The target was an Hpt domain-containing protein from Sulfitobacter.

Target sequence: MNANFLAGLEKLREKFLAELSQRNASLKDAFSRLTAEDADENAIEDISWIAHKVSGSAATLGFKELGEQAARTERLILGTAGSHSADDAALRAEVTALIRLMDDPR

Starting nanobody, numbered sequentially along the chain: QLQLVESGGGLVQAGGSMRLSCAASGFIPYDTIGWHRQAPGKQRELVAKIFVHYTTYDDSVKGRFTISRDNTKNTVYLQMNSLKVEDTAVYYCAATVRIDDYKITYWGQGTQVTVSS

Here is the predicted structure of the unmutated complex.
Amino acid sequence: MNANFLAGLEKLREKFLAELSQRNASLKDAFSRLTAEDADENAIEDISWIAHKVSGSAATLGFKELGEQAARTERLILGTAGSHSADDAALRAEVTALIRLMDDPR
Amino acid sequence: QLQLVESGGGLVQAGGSMRLSCAASGFIPYDTIGWHRQAPGKQRELVAKIFVHYTTYDDSVKGRFTISRDNTKNTVYLQMNSLKVEDTAVYYCAATVRIDDYKITYWGQGTQVTVSS
Repeated sequence: MNANFLAGLEKLREKFLAELSQRNASLKDAFSRLTAEDADENAIEDISWIAHKVSGSAATLGFKELGEQAARTERLILGTAGSHSADDAALRAEVTALIRLMDDPR
Repeated sequence: QLQLVESGGGLVQAGGSMRLSCAASGFIPYDTIGWHRQAPGKQRELVAKIFVHYTTYDDSVKGRFTISRDNTKNTVYLQMNSLKVEDTAVYYCAATVRIDDYKITYWGQGTQVTVSS
């Protein structure tokens, strides 16, 4: 494997991790809005978008668990046909797990 | 470029029903689609919106209006029941599309809904 290719991959990972920190701050903010007493229903749109963006790149950059968690969170939001509740316990658990993996990506 | 075409407006008596349709020119899986209305002399205001299956309604229309989508037709509907004279307005379809770190909102041309007493 070419040394220039490996150095290029490492730069992409570093950029991804820098962006991930900002996306995690946004995710934590959206999650707090989702779970607030006067919940902001727009939070689900933001959570879905963040999960989509993370799942699209995490695995290919070597963060397999993060990518799988982001994809699972996105699938829950987009595939949950019978749930209209912002307080769904399953959704809260998936977002919590995603936040943890964005804090300590693997 | 995304284009939105409204249909279904017209004249209806108070207490009546009407369904508005908004046909989109493209696939919109992550788009938030909604209806806004503007009465004479008033600001344009959100009536209802839908993201996937998550719906949001203005308090003044809850229980009377229902927003829905048909993904096979790329169409969003607003079913309006128990119409009041106060519902008289131009109704606009709007789609908010996310592109990377920003959003773009596309608007339809508007359709007049007139509720007579």

All structures and binding outcomes were computational predictions, not measurements.

## Round 1

The starting binder received Y30->H in CDR1, and V97->M and D100->E in CDR3. Y30 had touched target H52 and L78 and hydrogen-bonded to E74. V97 had no stable contact, while D100 had engaged target W49 through its backbone and K53 through its charge.

These mutations appeared to improve predicted binding, and the variant became the working design. H30 hydrogen-bonded to target S48 and E74 and nestled against S48, W49 and H52. Contacts at the other two positions were unchanged, making the smaller ring's fit a plausible but unisolated cause.

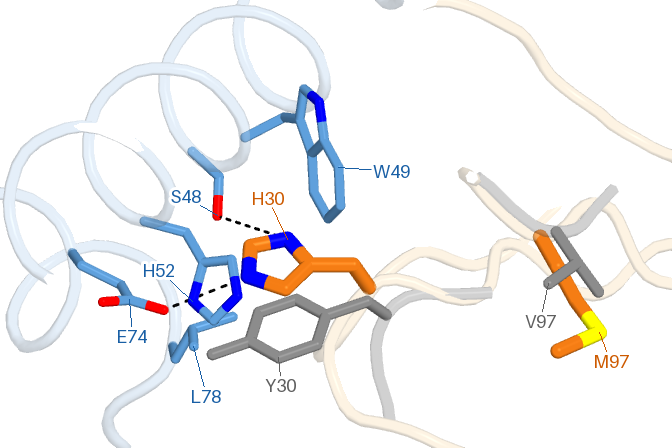
Y30->H and V97->M (old side chains gray, new orange) with target S48, W49, H52, E74 and L78 (blue). Here and below, any dashes link polar atoms that lie close in one sampled model; the text follows the consensus of the predictions, so the two can differ.

## Round 2

T32->A, Y54->F and R98->P were combined. T32 had hydrogen-bonded to target E45, Y54 in CDR2 had touched target I44 and H84, and R98 had paired with target D46 while resting on W49.

The predicted verdict was unfavorable, and the working design stood. The contact with target H84 and bonds to E45 and D46 vanished, and binder H30 and E100 lost hold of target W49. The accumulated losses may have mattered more than any one mutation.

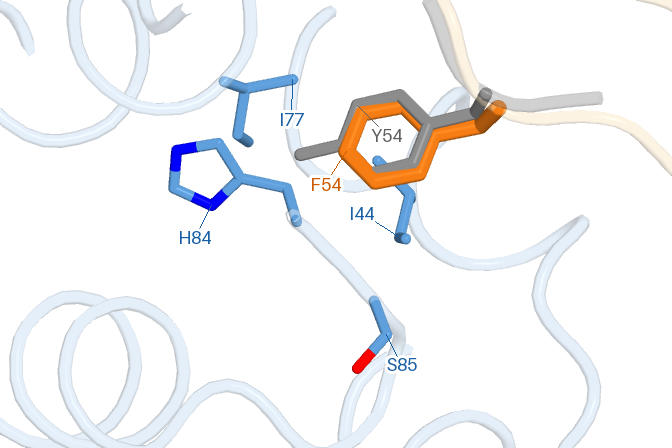
Y54->F with target I44, I77, H84 and S85.

## Round 3

H30->E replaced the ring bonded to target S48 and E74, T56->Y enlarged a CDR2 residue grazing target E41, and R98->N removed the charge facing target D46.

The variant was predicted to bind more loosely and was dropped. Y56 reached target E41, but N98 retained only target W49. E30 brought its negative charge close to target E74, probably replacing a hydrogen bond with repulsion.

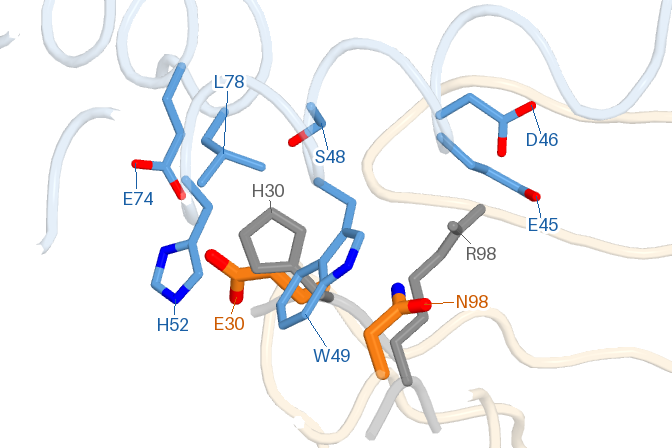
H30->E and R98->N with target D46, S48, W49, H52 and E74.

## Round 4

E100->G removed the side chain from a residue that had formed a salt bridge with target K53 and a backbone hydrogen bond with W49.

The computed verdict was an equivalent binder, and E100 stayed. That salt bridge disappeared, as did one between binder D101 and target R23, but the backbone bond survived and H30 gained target L78. The charge at position 100 therefore seemed dispensable here.

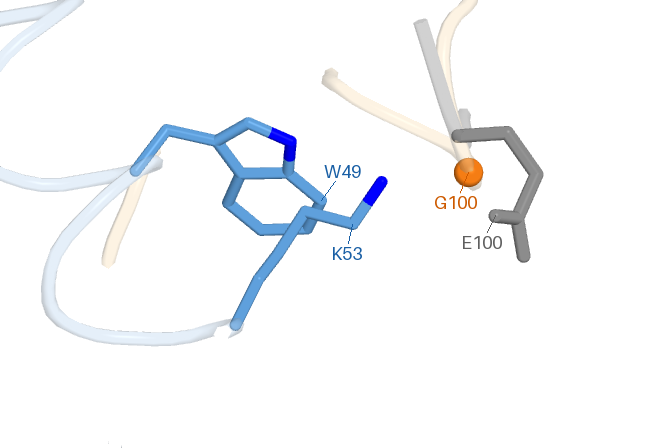
E100->G with target W49 and K53.

## Round 5

R98->T alone shortened the side chain that had lain against target W49 and paired with D46.

With this mutation, the binder was expected to bind far worse, so R98 remained. No reliable complex emerged, leaving the cause uncertain. Short, branched threonine may have given up arginine's contacts without offering a compensating fit or loop shape.

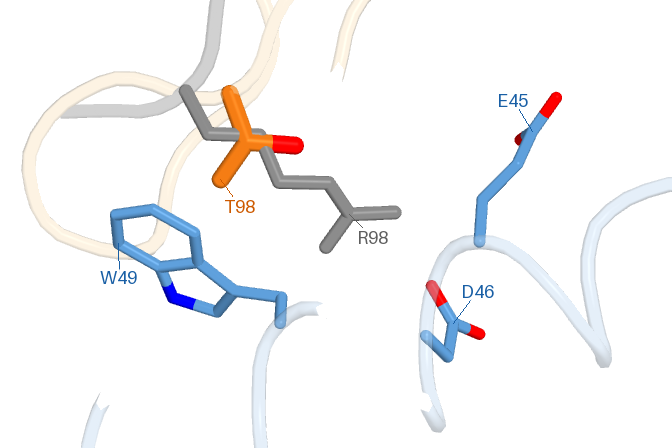
R98->T with target E45, D46 and W49.

## Round 6

H30->Y, I33->V and R98->Y were made together. H30 had sat among target S48, W49, H52 and E74, I33 had no consistent partner, and R98 had engaged target D46 and W49.

The set appeared to impair predicted binding and was discarded. Y98 hydrogen-bonded to target D46, and binder K103 gained salt bridges to target E45 and D46. However, Y30 held only target E74 and L78, suggesting that the larger ring suited this site less well.

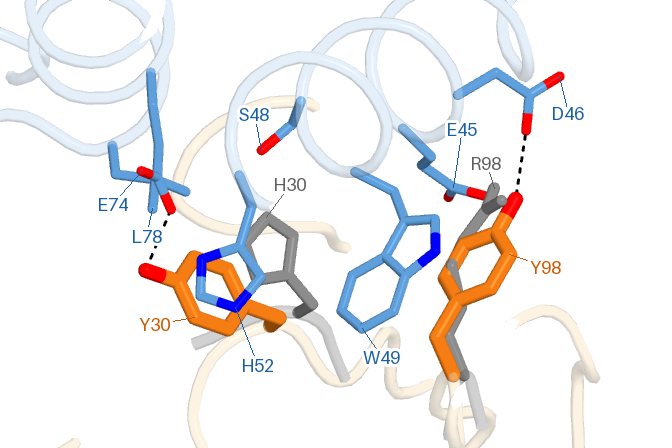
H30->Y and R98->Y with target D46, S48, W49, E74 and L78.

## Round 7

V52->A and Y54->R in CDR2 accompanied R98->P. The old residues had contacted, respectively, target L78, target I44 and H84, and target D46 and W49.

The predicted verdict was favorable, and all three entered the working design. A52 kept target L78, which binder H30 and F51 now also reached. R54 lay along target I44 and S85 and hydrogen-bonded to the I77 backbone. P98 kept target W49, while E100 exchanged its salt bridge with target K53 for a backbone hydrogen bond. Given round 2, proline's effect probably depended on the accompanying mutations, and a salt bridge from position 98 was evidently not essential.

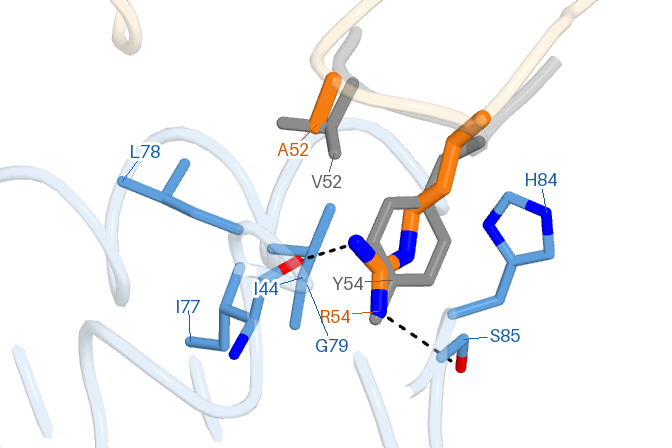
Y54->R and V52->A with target I44, I77, L78, H84 and S85.

## Round 8

A52->G removed the methyl group resting on target L78.

The variant was predicted to bind about as before, and A52 was retained. G52 only grazed target L78, but H30 gained a bond to the target S48 backbone and binder H53 touched target A81, perhaps offsetting a small loss.

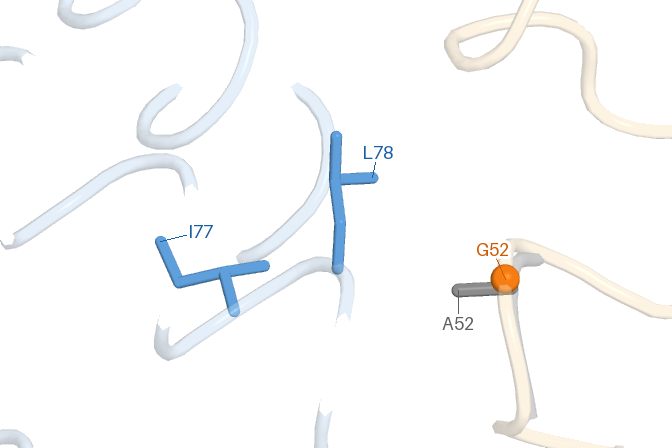
A52->G with target I77 and L78.

## Round 9

F51->K, H53->E and R54->I altered CDR2. F51 had covered target I44, E45, S48 and L78, H53 had touched target G79, and R54 had engaged target I44, I77 and S85.

The computed verdict was a severely impaired binder, which was set aside. Its placement was too uncertain to assign contacts. Substituting a charge for the aromatic ring on a partly hydrophobic patch was a likely liability, although it was not tested alone.

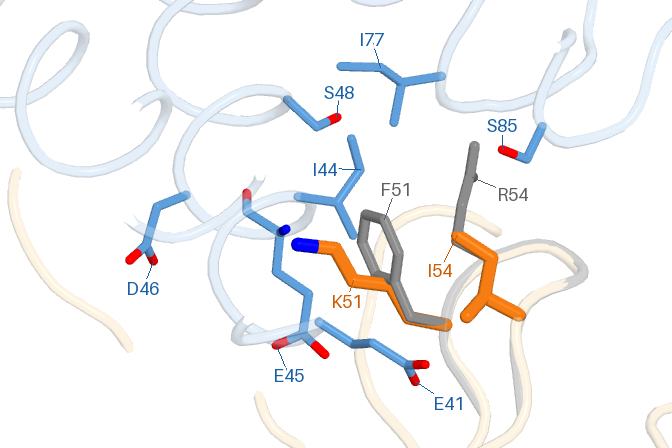
R54->I and F51->K, overlaid on the earlier design's pose, with target I44, E45, S48, I77 and S85.

## Round 10

K49->V, A52->I and P98->Q were introduced. K49 in CDR2 had hydrogen-bonded to target N42 and paired with E45. A52 had touched target L78, and P98 target W49.

With these mutations, the binder was expected to bind much worse, and none was kept. No dependable structure was available to explain this. Loss of lysine's polar bonds, crowding at position 52 and a looser CDR3 were all possible causes.

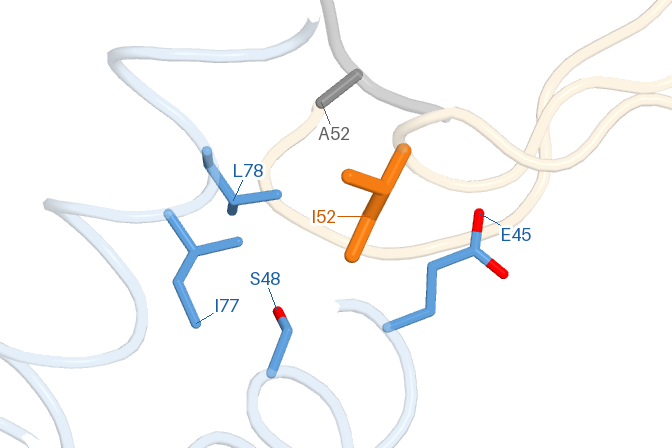
A52->I with target E45, S48, I77 and L78.

## Round 11

H30->R, R54->Y and E100->G were combined. H30 had contacted target S48, W49, H52, E74 and L78, R54 had engaged target I44, I77 and S85, and the E100 backbone had bonded to target W49 and K53.

The combination appeared to weaken predicted binding and was not adopted. R30 formed a salt bridge with target E74 but otherwise held only H52. Y54 kept only target I44, and G100 merely brushed target K53. One new ion pair apparently could not repay these losses.

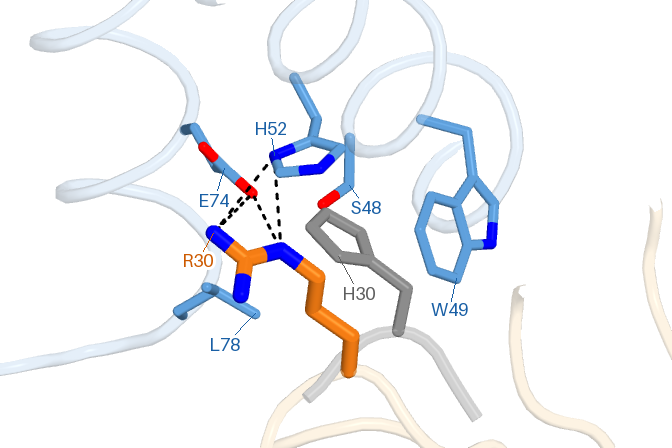
H30->R with target S48, W49, H52, E74 and L78.

## Round 12

T32->V exchanged a hydroxyl for a methyl in a CDR1 residue that had both touched and hydrogen-bonded to target E45.

The predicted verdict was favorable, and V32 joined the working design. It still lay against target E45, without the hydrogen bond, while F51 lost target S48. The contacts did not explain the gain, though a nonpolar group of similar shape may have been easier to bury.

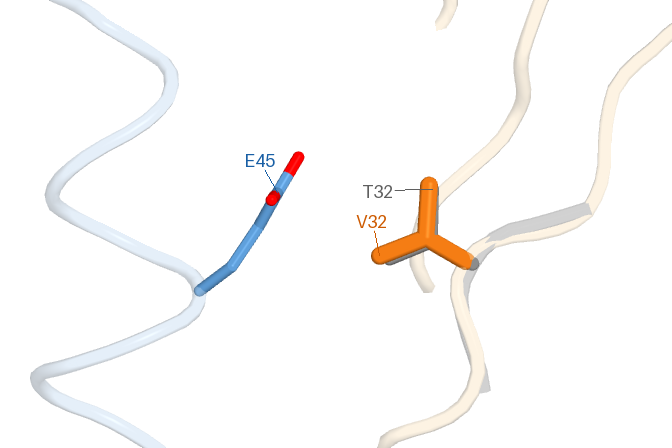
T32->V with target E45.

## Round 13

E100->G, K103->R and I104->V altered CDR3. The E100 backbone had bonded to target W49 and K53, K103 had paired with target D46, and I104 had no lasting contact.

The variant was predicted to bind far more loosely and was rejected. R103 kept target D46 and added W49, and V104 stayed unengaged, but G100 lost both backbone bonds. Unlike in round 4, flexible glycine may have let the loop slip in this setting.

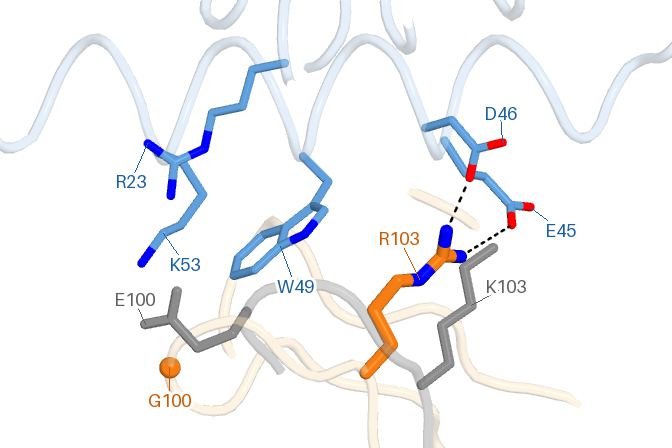
K103->R and E100->G with target R23, E45, D46, W49 and K53.

## Round 14

I99->V and D101->L were combined with K103->R. I99 had skimmed target W49, while D101 and K103 had formed salt bridges with target K53 and D46, respectively.

The computed verdict was a greatly impaired binder, leaving the working design unchanged. R103 added bonds to target N42 and E45, but V99 lost contact, L101 lay against target Q22, and E100 lost both backbone bonds. Removing the aspartate may have unmoored the loop.

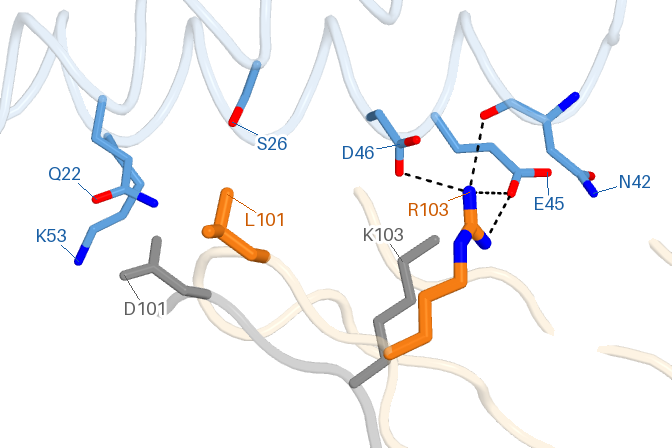
K103->R and D101->L with target Q22, N42, E45, D46 and K53.

## Round 15

I99->V alone trimmed the residue at the edge of target W49.

The binder was expected to bind about equally well, and I99 stayed. V99 made the same glancing contact, suggesting that the loss in round 14 involved the other mutations.

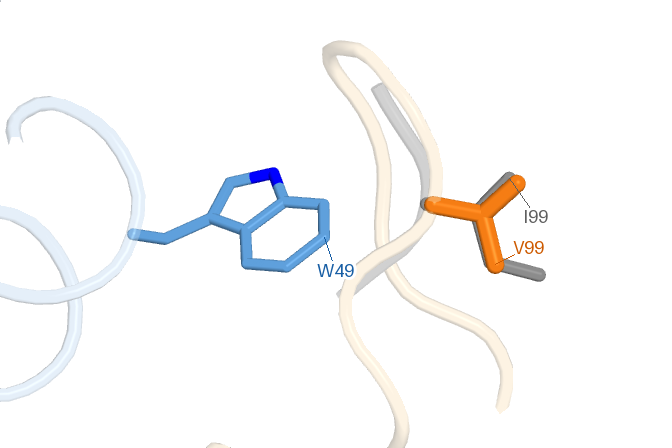
I99->V with target W49.

## Round 16

E100->G, D101->L and K103->R together replaced CDR3 residues that had held target W49, K53 and D46.

They appeared to impair predicted binding greatly and were not kept. R103 engaged target E45, D46 and W49, but L101 moved to target R23 and G100 made neither backbone bond. New contacts again seemed unable to replace the loop's original attachment. K103->R, common to rounds 13, 14 and 16, could also have contributed.

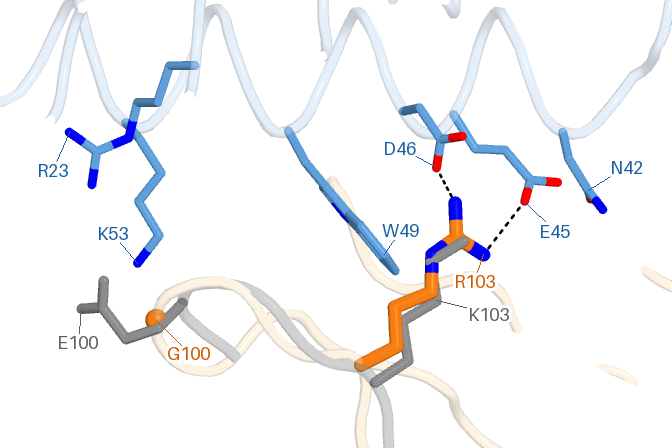
K103->R and E100->G with target R23, E45, D46, W49 and K53.

## Final design and target preferences

The best design came from round 12 and carried Y30->H, T32->V, V52->A, Y54->R, V97->M, R98->P and D100->E. It was predicted to bind far better than the starting nanobody, with moderate confidence in the interface.

Final sequence: QLQLVESGGGLVQAGGSMRLSCAASGFIPHDVIGWHRQAPGKQRELVAKIFAHRTTYDDSVKGRFTISRDNTKNTVYLQMNSLKVEDTAVYYCAATMPIEDYKITYWGQGTQVTVSS

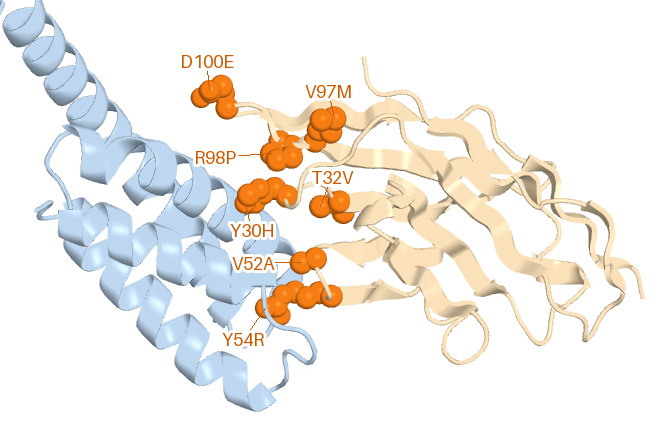
The final complex, with the target pale blue, the binder pale orange and mutated side chains as orange spheres.

Against this helical surface, the predictions favored a compact, hydrogen-bonding ring at binder position 30, between target S48 and E74, and valine over threonine at 32, against target E45. In CDR2 they favored lysine at 49 for target N42 and E45, an aromatic ring at 51 over target I44, I77 and L78, a small residue at 52, and arginine at 54 alongside target I44. In CDR3 they favored P98 against target W49, backbone bonds from position 100 to target W49 and K53, and complementary charges, with D101 facing target K53 and K103 facing target D46. Most of these preferences were inferred from combined mutations.

The predictions disfavored threonine at 98, along with combinations that put an acidic or larger residue at 30, replaced K49 or F51, or added CDR3 contacts at the expense of the backbone bonds from position 100.